# Recognition of a helix and its neighbouring loop on a GCN5-related N-acetyltransferase

A tyrosine on a helix, a turn away from a methionine, marks this site on a GCN5-related N-acetyltransferase from Bacillales. Substitutions in an 86-residue minibinder were tried in steps, each made on and compared with the current lead. All structures and binding effects described here came from computation, not experiment.

Target sequence: MDSLNHSANIRIAINEHGDQGKGYGTEALVLMLGYGFGICNLHRIELNVFDFNEKAIRCYEKVGFQREGVQRDALFYNHQYHDSILMSMLQHEYRDRYVKQAES

Starting binder: SPRERLREAILDAAANGAPELFGPGLSFIDKVFGRDAAIDFLRELIERLRRRDQSDPDVREILRMAERNLRRAERGEPILLIPPRN

Co-folded model of the target and the binder:
């Protein structure tokens, strides 16, 4: 019985020059969460996102990820250090947001 | 199948220049479906991106990242999602 250790970590670095999302990534990201939580029965999905990627952070928050912590100076890039932000979602949060609403 | 439906959704989003999905999508496929699936995904993504308008800087950036990661994946190296500095 190993329900509490079912987790996946996704490492993310995204271009500072990137365009703001047009919704394509949001839909596919929600499908990815549905596969992980629903089919793989993961309890938790987590990701790391670098602090300069504000568009991606907003996208992940919009989808339902919550910030949990910061890995200070985790990346040296463009002659300076950057933090990595840890974000996560739990299975029950996914179900409350996407499954229970769909029942109506 | 749910796996193929998910793969196609990730592929379509990344091919339309959605950088917020390329990293998470590739990482998920690599970790959950395995390295061979990641390689197959990258090859198809590169084909689709090469058919897109190359004047779009997001398309060019994702293409460069996809090409770099295909070479890394074929060599057994970890996925690298840090954008190239240029």
């Amino acid at each position: 019985m190993d329900s509490l250790n079912h987790s996946a970590n996704i490492r993310i670095a995204i271009n500072e020059h990137g365009d703001q999302g047009k919704g394509y990534g949001t839909e596919a990201l929600v499908l990815m969460l549905g596969y992980g939580f629903g089919i793989c029965n993961l309890h938790r999905i987590e990701l790391n996102v670098f602090d300069f990627n504000e568009k991606a952070i907003r996208c992940y928050e919009k989808v339902g990820f919550q910030r949990e912590g910061v890995q200070r100076d985790a990346l040296f890039y463009n002659h300076q250090y950057h933090d990595s932000i840890l974000m996560s979602m739990l299975q029950h949060e996914y179900r409350d947001r996407y499954v229970k609403q769909a029942e109506s | 199948s749910p796996r193929e439906r998910l793969r196609e959704a990730i592929l379509d989003a990344a091919a339309n220049g959605a950088p917020e999905l390329f990293g998470p999508g590739l990482s998920f496929i690599d970790k959950v479906f395995g390295r061979d699936a990641a390689i197959d995904f990258l090859r198809e993504l590169i084909e689709r991106l090469r058919r897109r308008d190359q004047s779009d800087p997001d398309v060019r950036e994702i293409l460069r990242m996809a090409e770099r990661n295909l070479r890394r994946a074929e060599r057994g190296e970890p996925i690298l999602l840090i954008p190239p500095r240029n």

At the outset, binder helices 1 and 2 lay against the target helix bearing A28, L31, M32 and Y35. The binder's C-terminal loop reached the target's I12, I14, N15 and L75.

## Step 1: L6F

L6F, in binder helix 1, was predicted to be deleterious and was dropped. The leucine had nestled against target L31, M32 and Y35, whereas the phenylalanine variant could not be placed reliably. A rigid ring may be too bulky for that space.

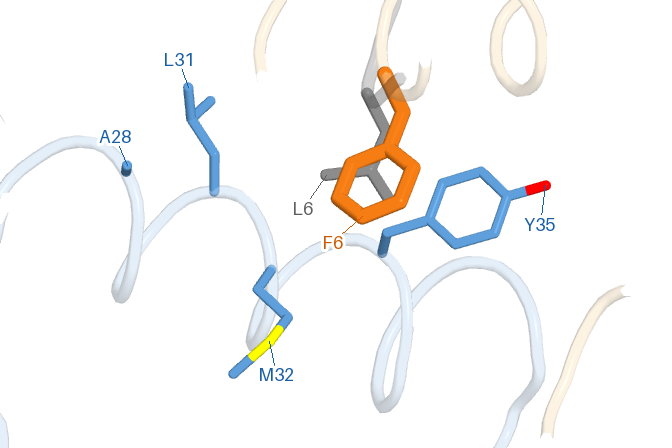
L6F beside target A28, L31, M32 and Y35, with the old side chain gray, the new one orange and target residues blue. Only one of the repeated predictions is pictured each time, with dashes for its possible hydrogen bonds; the description keeps to bonds found in a majority of the models.

## Step 2: N16Q+R85E

With N16Q+R85E the modelled interface improved, and this variant became the current lead. In helix 1, the longer glutamine rested on target Y24, which asparagine had only grazed. In the C-terminal loop, glutamate brushed target F76 and Y77, where arginine had made no lasting contact. Binder A9 also met target A28, and binder E20 met target A56. Neither substitution can be credited alone.

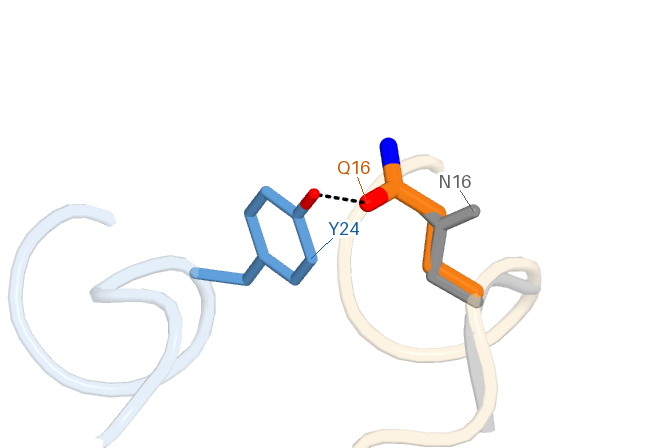
N16Q near target Y24, with the old binder laid onto the new pose.

## Step 3: F28L

F28L, in helix 2, was predicted to be strongly harmful and was rejected. The phenylalanine had covered target M32, Y35 and G36, and without it no dependable binding pose emerged. Glycine leaves room on a helix surface that a broad ring probably fills better than leucine.

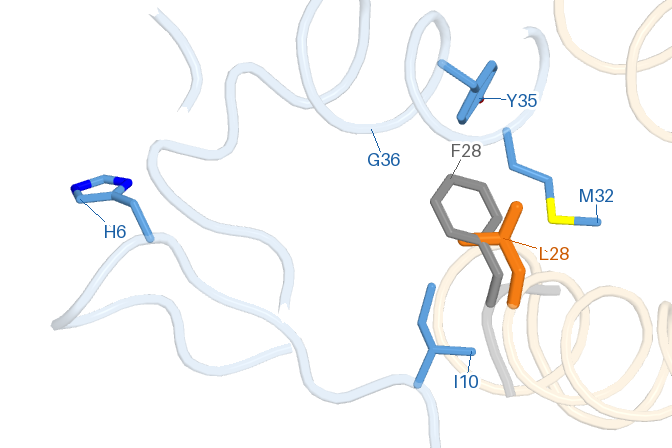
F28L with target H6, I10, M32, Y35 and G36.

## Step 4: R3Y+A9K

The modelled interface deteriorated sharply with R3Y+A9K, and both helix 1 substitutions were discarded. Binder R3 had leaned on target Y35 and binder A9 on target A28, but the variant's position was uncertain. Lysine may have crowded a close alanine-to-alanine fit, though the tyrosine could also have been responsible.

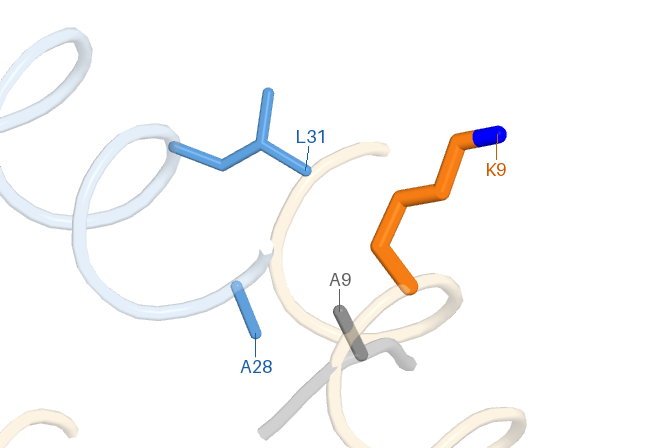
A9K beside target A28 and L31.

## Step 5: G25W

G25W, in binder helix 2, was predicted to be severely deleterious and was not kept. The glycine had lain just within reach of target M32, and tryptophan left no trustworthy model of the complex. The helices probably approach too closely here for so large a ring.

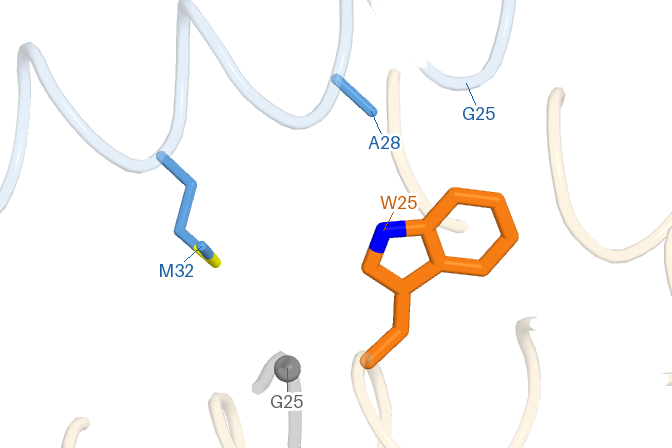
Binder G25W facing target G25, A28 and M32.

## Step 6: A18Q

A18Q was predicted to be beneficial and joined the current lead. In the loop after helix 1, alanine no longer made a persistent contact. Glutamine lay against target Y24 and hydrogen-bonded to the backbone of target G23 and G25, a plausible advantage because glycines leave their backbone accessible. Binder F22 also reached target I14, while binder A13 and Q16 left target Y24.

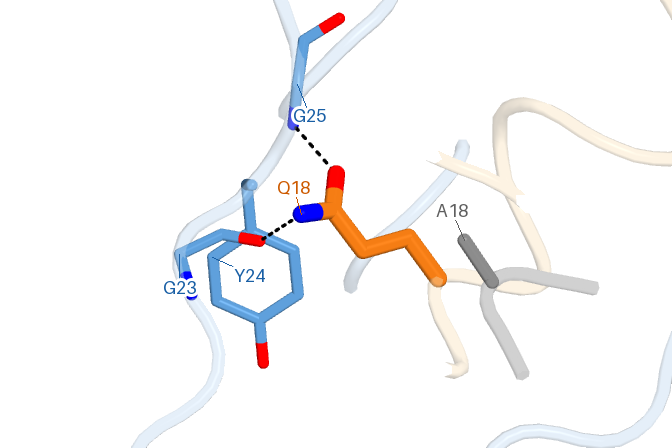
A18Q with target G23, Y24 and G25.

## Step 7: L21V

L21V, in helix 2, improved the modelled interface greatly and was carried forward. Valine kept leucine's contacts with target G25 and A28 but gave up target L29. Binder P24 now touched that L29 and binder E20 reached target Y60, while binder F22 lost target I14. The shorter side chain may have let the helix settle closer.

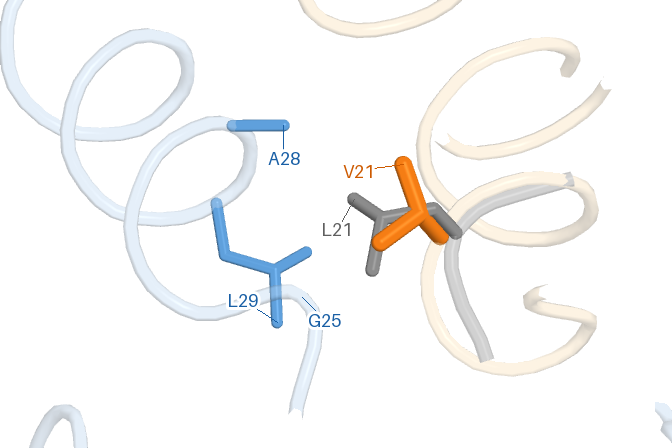
L21V against target G25, A28 and L29.

## Step 8: E61R

E61R, in helix 4, was predicted to be harmful, so glutamate stayed. Both side chains rested on target N15. Arginine added a hydrogen bond to target Y77, but binder D58 lost one to the backbone of target H17. This exchange does not clearly explain the result, although it shows that a new hydrogen bond need not help.

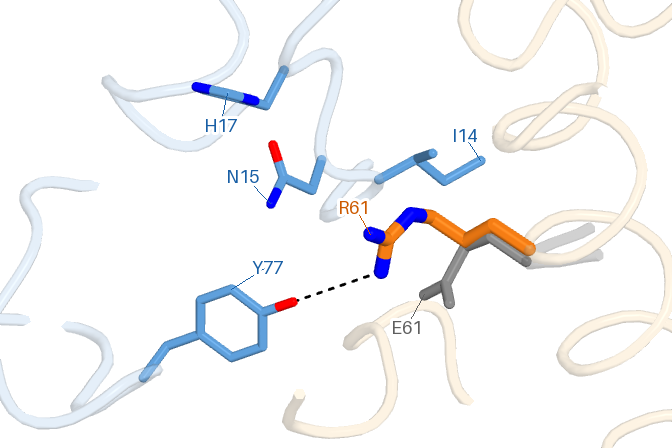
E61R among target I14, N15, H17 and Y77.

## Step 9: E85D

E85D was predicted to be neutral and left the current lead unchanged. Glutamate in the C-terminal loop had come to lie against target Y77, while the shorter aspartate had no regular partner. That contact apparently contributed little.

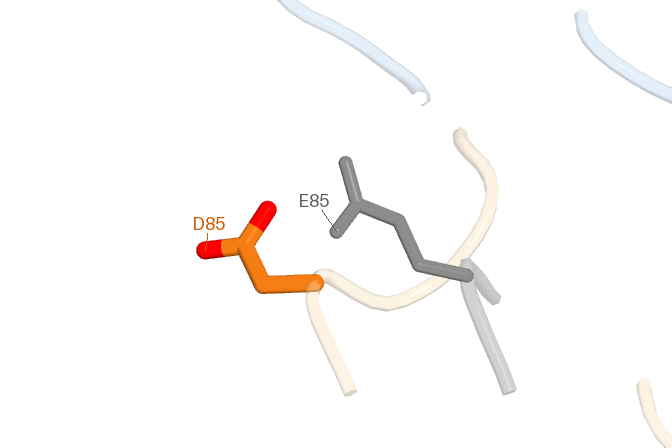
E85D, with the old binder laid onto the new pose and no target residue close enough to draw.

## Step 10: Q16M

The modelled interface held level with Q16M, which was not adopted. Glutamine and methionine alike only skimmed target K22 from helix 1. Binder F28 lost target I10, and binder D58 lost its hydrogen bond to the backbone of target H17. Losing that bond was therefore unlikely to be the whole explanation in step 8.

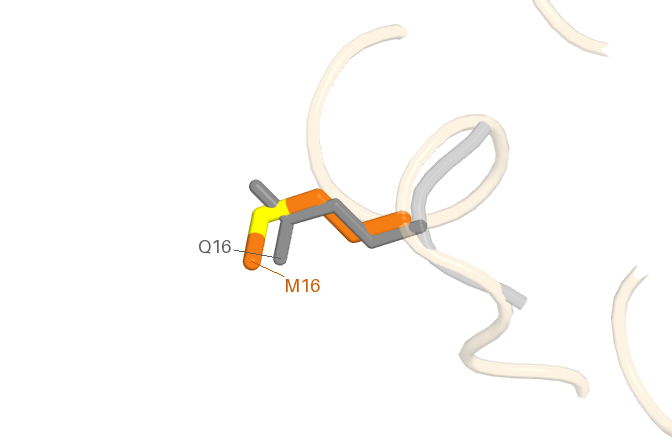
Q16M, with no target residue near enough to be shown.

## Step 11: E85R

E85R, restoring the original arginine, was predicted to be harmless but brought no gain, and glutamate remained. The contact with target Y77 disappeared without replacement. In this background, either charge seemed acceptable at the binder's tail.

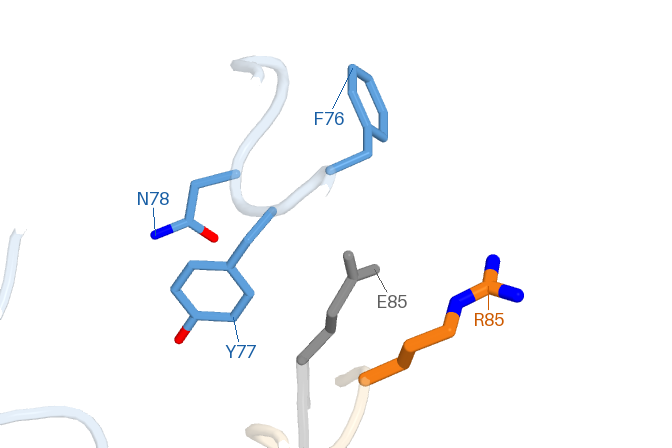
E85R near target F76, Y77 and N78.

## Step 12: R3K+P19A

R3K+P19A was predicted to be neutral and was set aside. Lysine leaned on target Y35 as arginine had, probably through a similar aliphatic stem. In helix 2, alanine gave up proline's contact with target I14, which binder P83 picked up. The backbone hydrogen bond from binder G17 to target K22 was lost, as was binder E85's contact with target Y77.

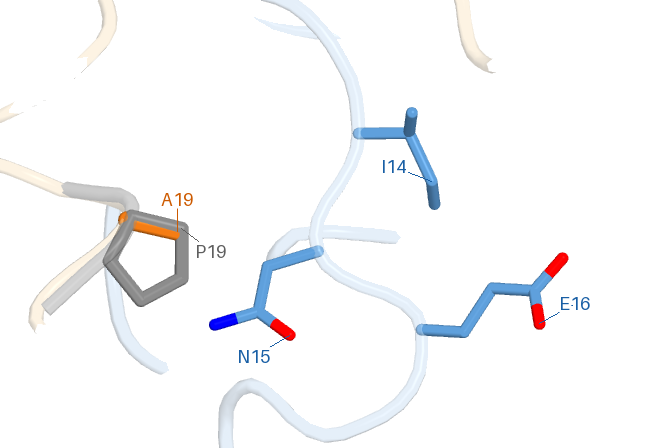
P19A alongside target I14, N15 and E16.

## Step 13: P57N

P57N, in helix 4, made no appreciable difference to the modelled interface, and proline was retained. Asparagine met target H17 just as proline had, suggesting that this contact did not require a ring. Binder E85 again parted from target Y77.

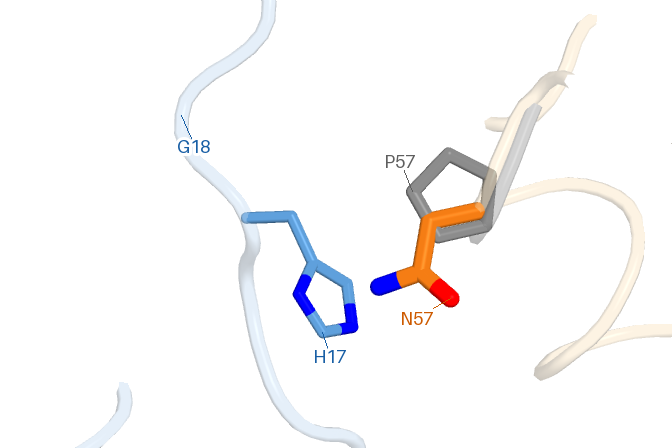
P57N next to target H17 and G18.

## Step 14: G25P+F33L

G25P+F33L was predicted to be highly deleterious, and neither helix 2 substitution was kept. Binder G25 had grazed target M32 and binder F33 had lain against target Y35, but the variant found no convincing placement. Proline may have distorted the helix, or leucine may have been a poor replacement for an aromatic partner. This step could not separate the two.

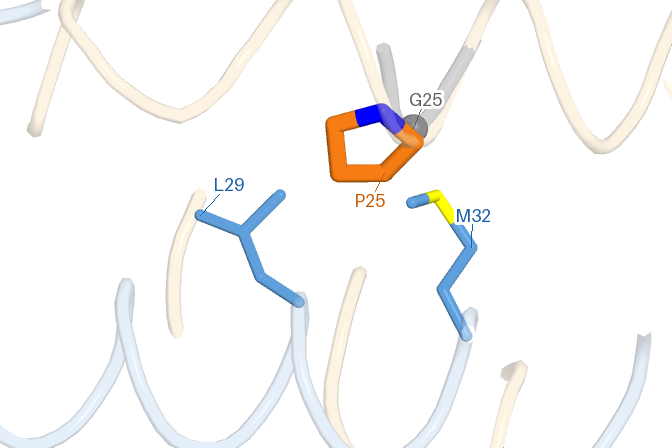
Binder G25P near target L29 and M32.

## Step 15: L81M

L81M, in the C-terminal loop, was predicted to be neutral and was passed over. Leucine had touched target R11 and I12, its backbone hydrogen-bonded to that of target A13. Methionine simply rested against that A13. The contacts do not explain why these losses cost so little.

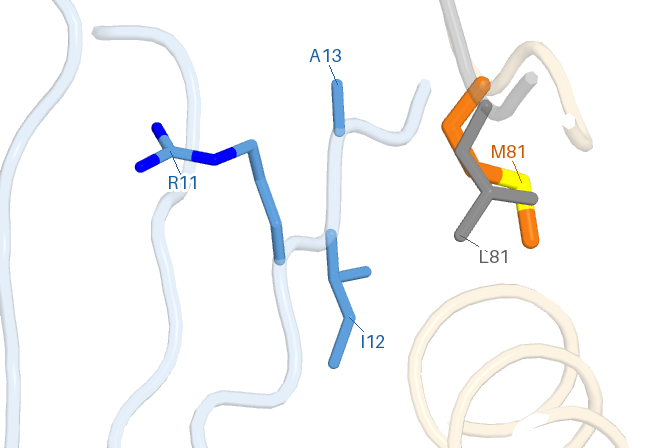
L81M with target R11, I12 and A13.

## Step 16: F28L

When F28L was made on the current lead, the modelled interface deteriorated, and phenylalanine stayed. The ring had spanned target I10, M32, Y35 and G36, whereas leucine reached only M32. Binder R3 also lost target Y35. New contacts from binder I10 to target M32 and from binder F22 to target I14 apparently did not compensate. The penalty was milder than in step 3 but pointed the same way.

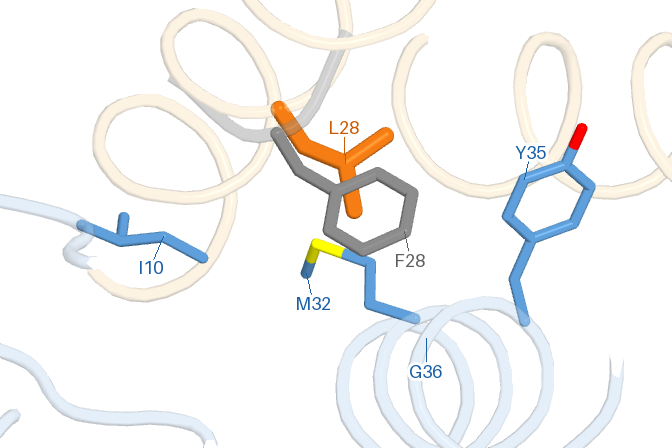
F28L facing target I10, M32, Y35 and G36.

## The resulting design

The best design came from step 7 and carried N16Q+A18Q+L21V+R85E. Its interface was confidently modelled and predicted to be far better than the starting one.

Final binder: SPRERLREAILDAAAQGQPEVFGPGLSFIDKVFGRDAAIDFLRELIERLRRRDQSDPDVREILRMAERNLRRAERGEPILLIPPEN

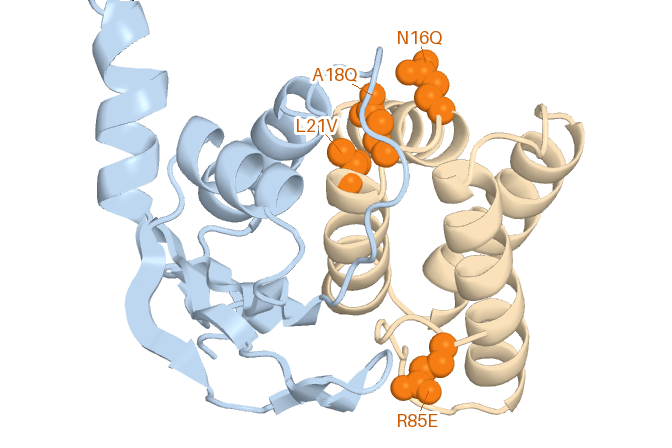
The whole final complex, with the target pale blue, the binder pale orange and side chains that differ from the start as orange spheres.

## What this target wants from a binder

The predictions favor a closely fitted hydrophobic face over target A28, L31, M32, Y35 and G36. On the binder, that means an aromatic ring at 28, leucine rather than phenylalanine at 6, and valine rather than leucine at 21. Glycine at 25 is best kept. So are A9 and F33, although they were changed only in pairs.

Around this core, the predictions favor glutamine over alanine at binder position 18, although its bonds to the target's glycine-rich loop were not a steady feature of the final model. That model also had salt bridges from binder E20 to target K55 and from binder D56 and D58 to target K22, whose importance was not tested by substitution. Binder positions 16, 57, 81 and 85 tolerated the alternatives tried, as did 3 and 19 in the combination R3K+P19A.

The changes to avoid are added bulk at binder positions 6 and 25, loss of the ring at 28, arginine at 61, and the pairs R3Y+A9K and G25P+F33L.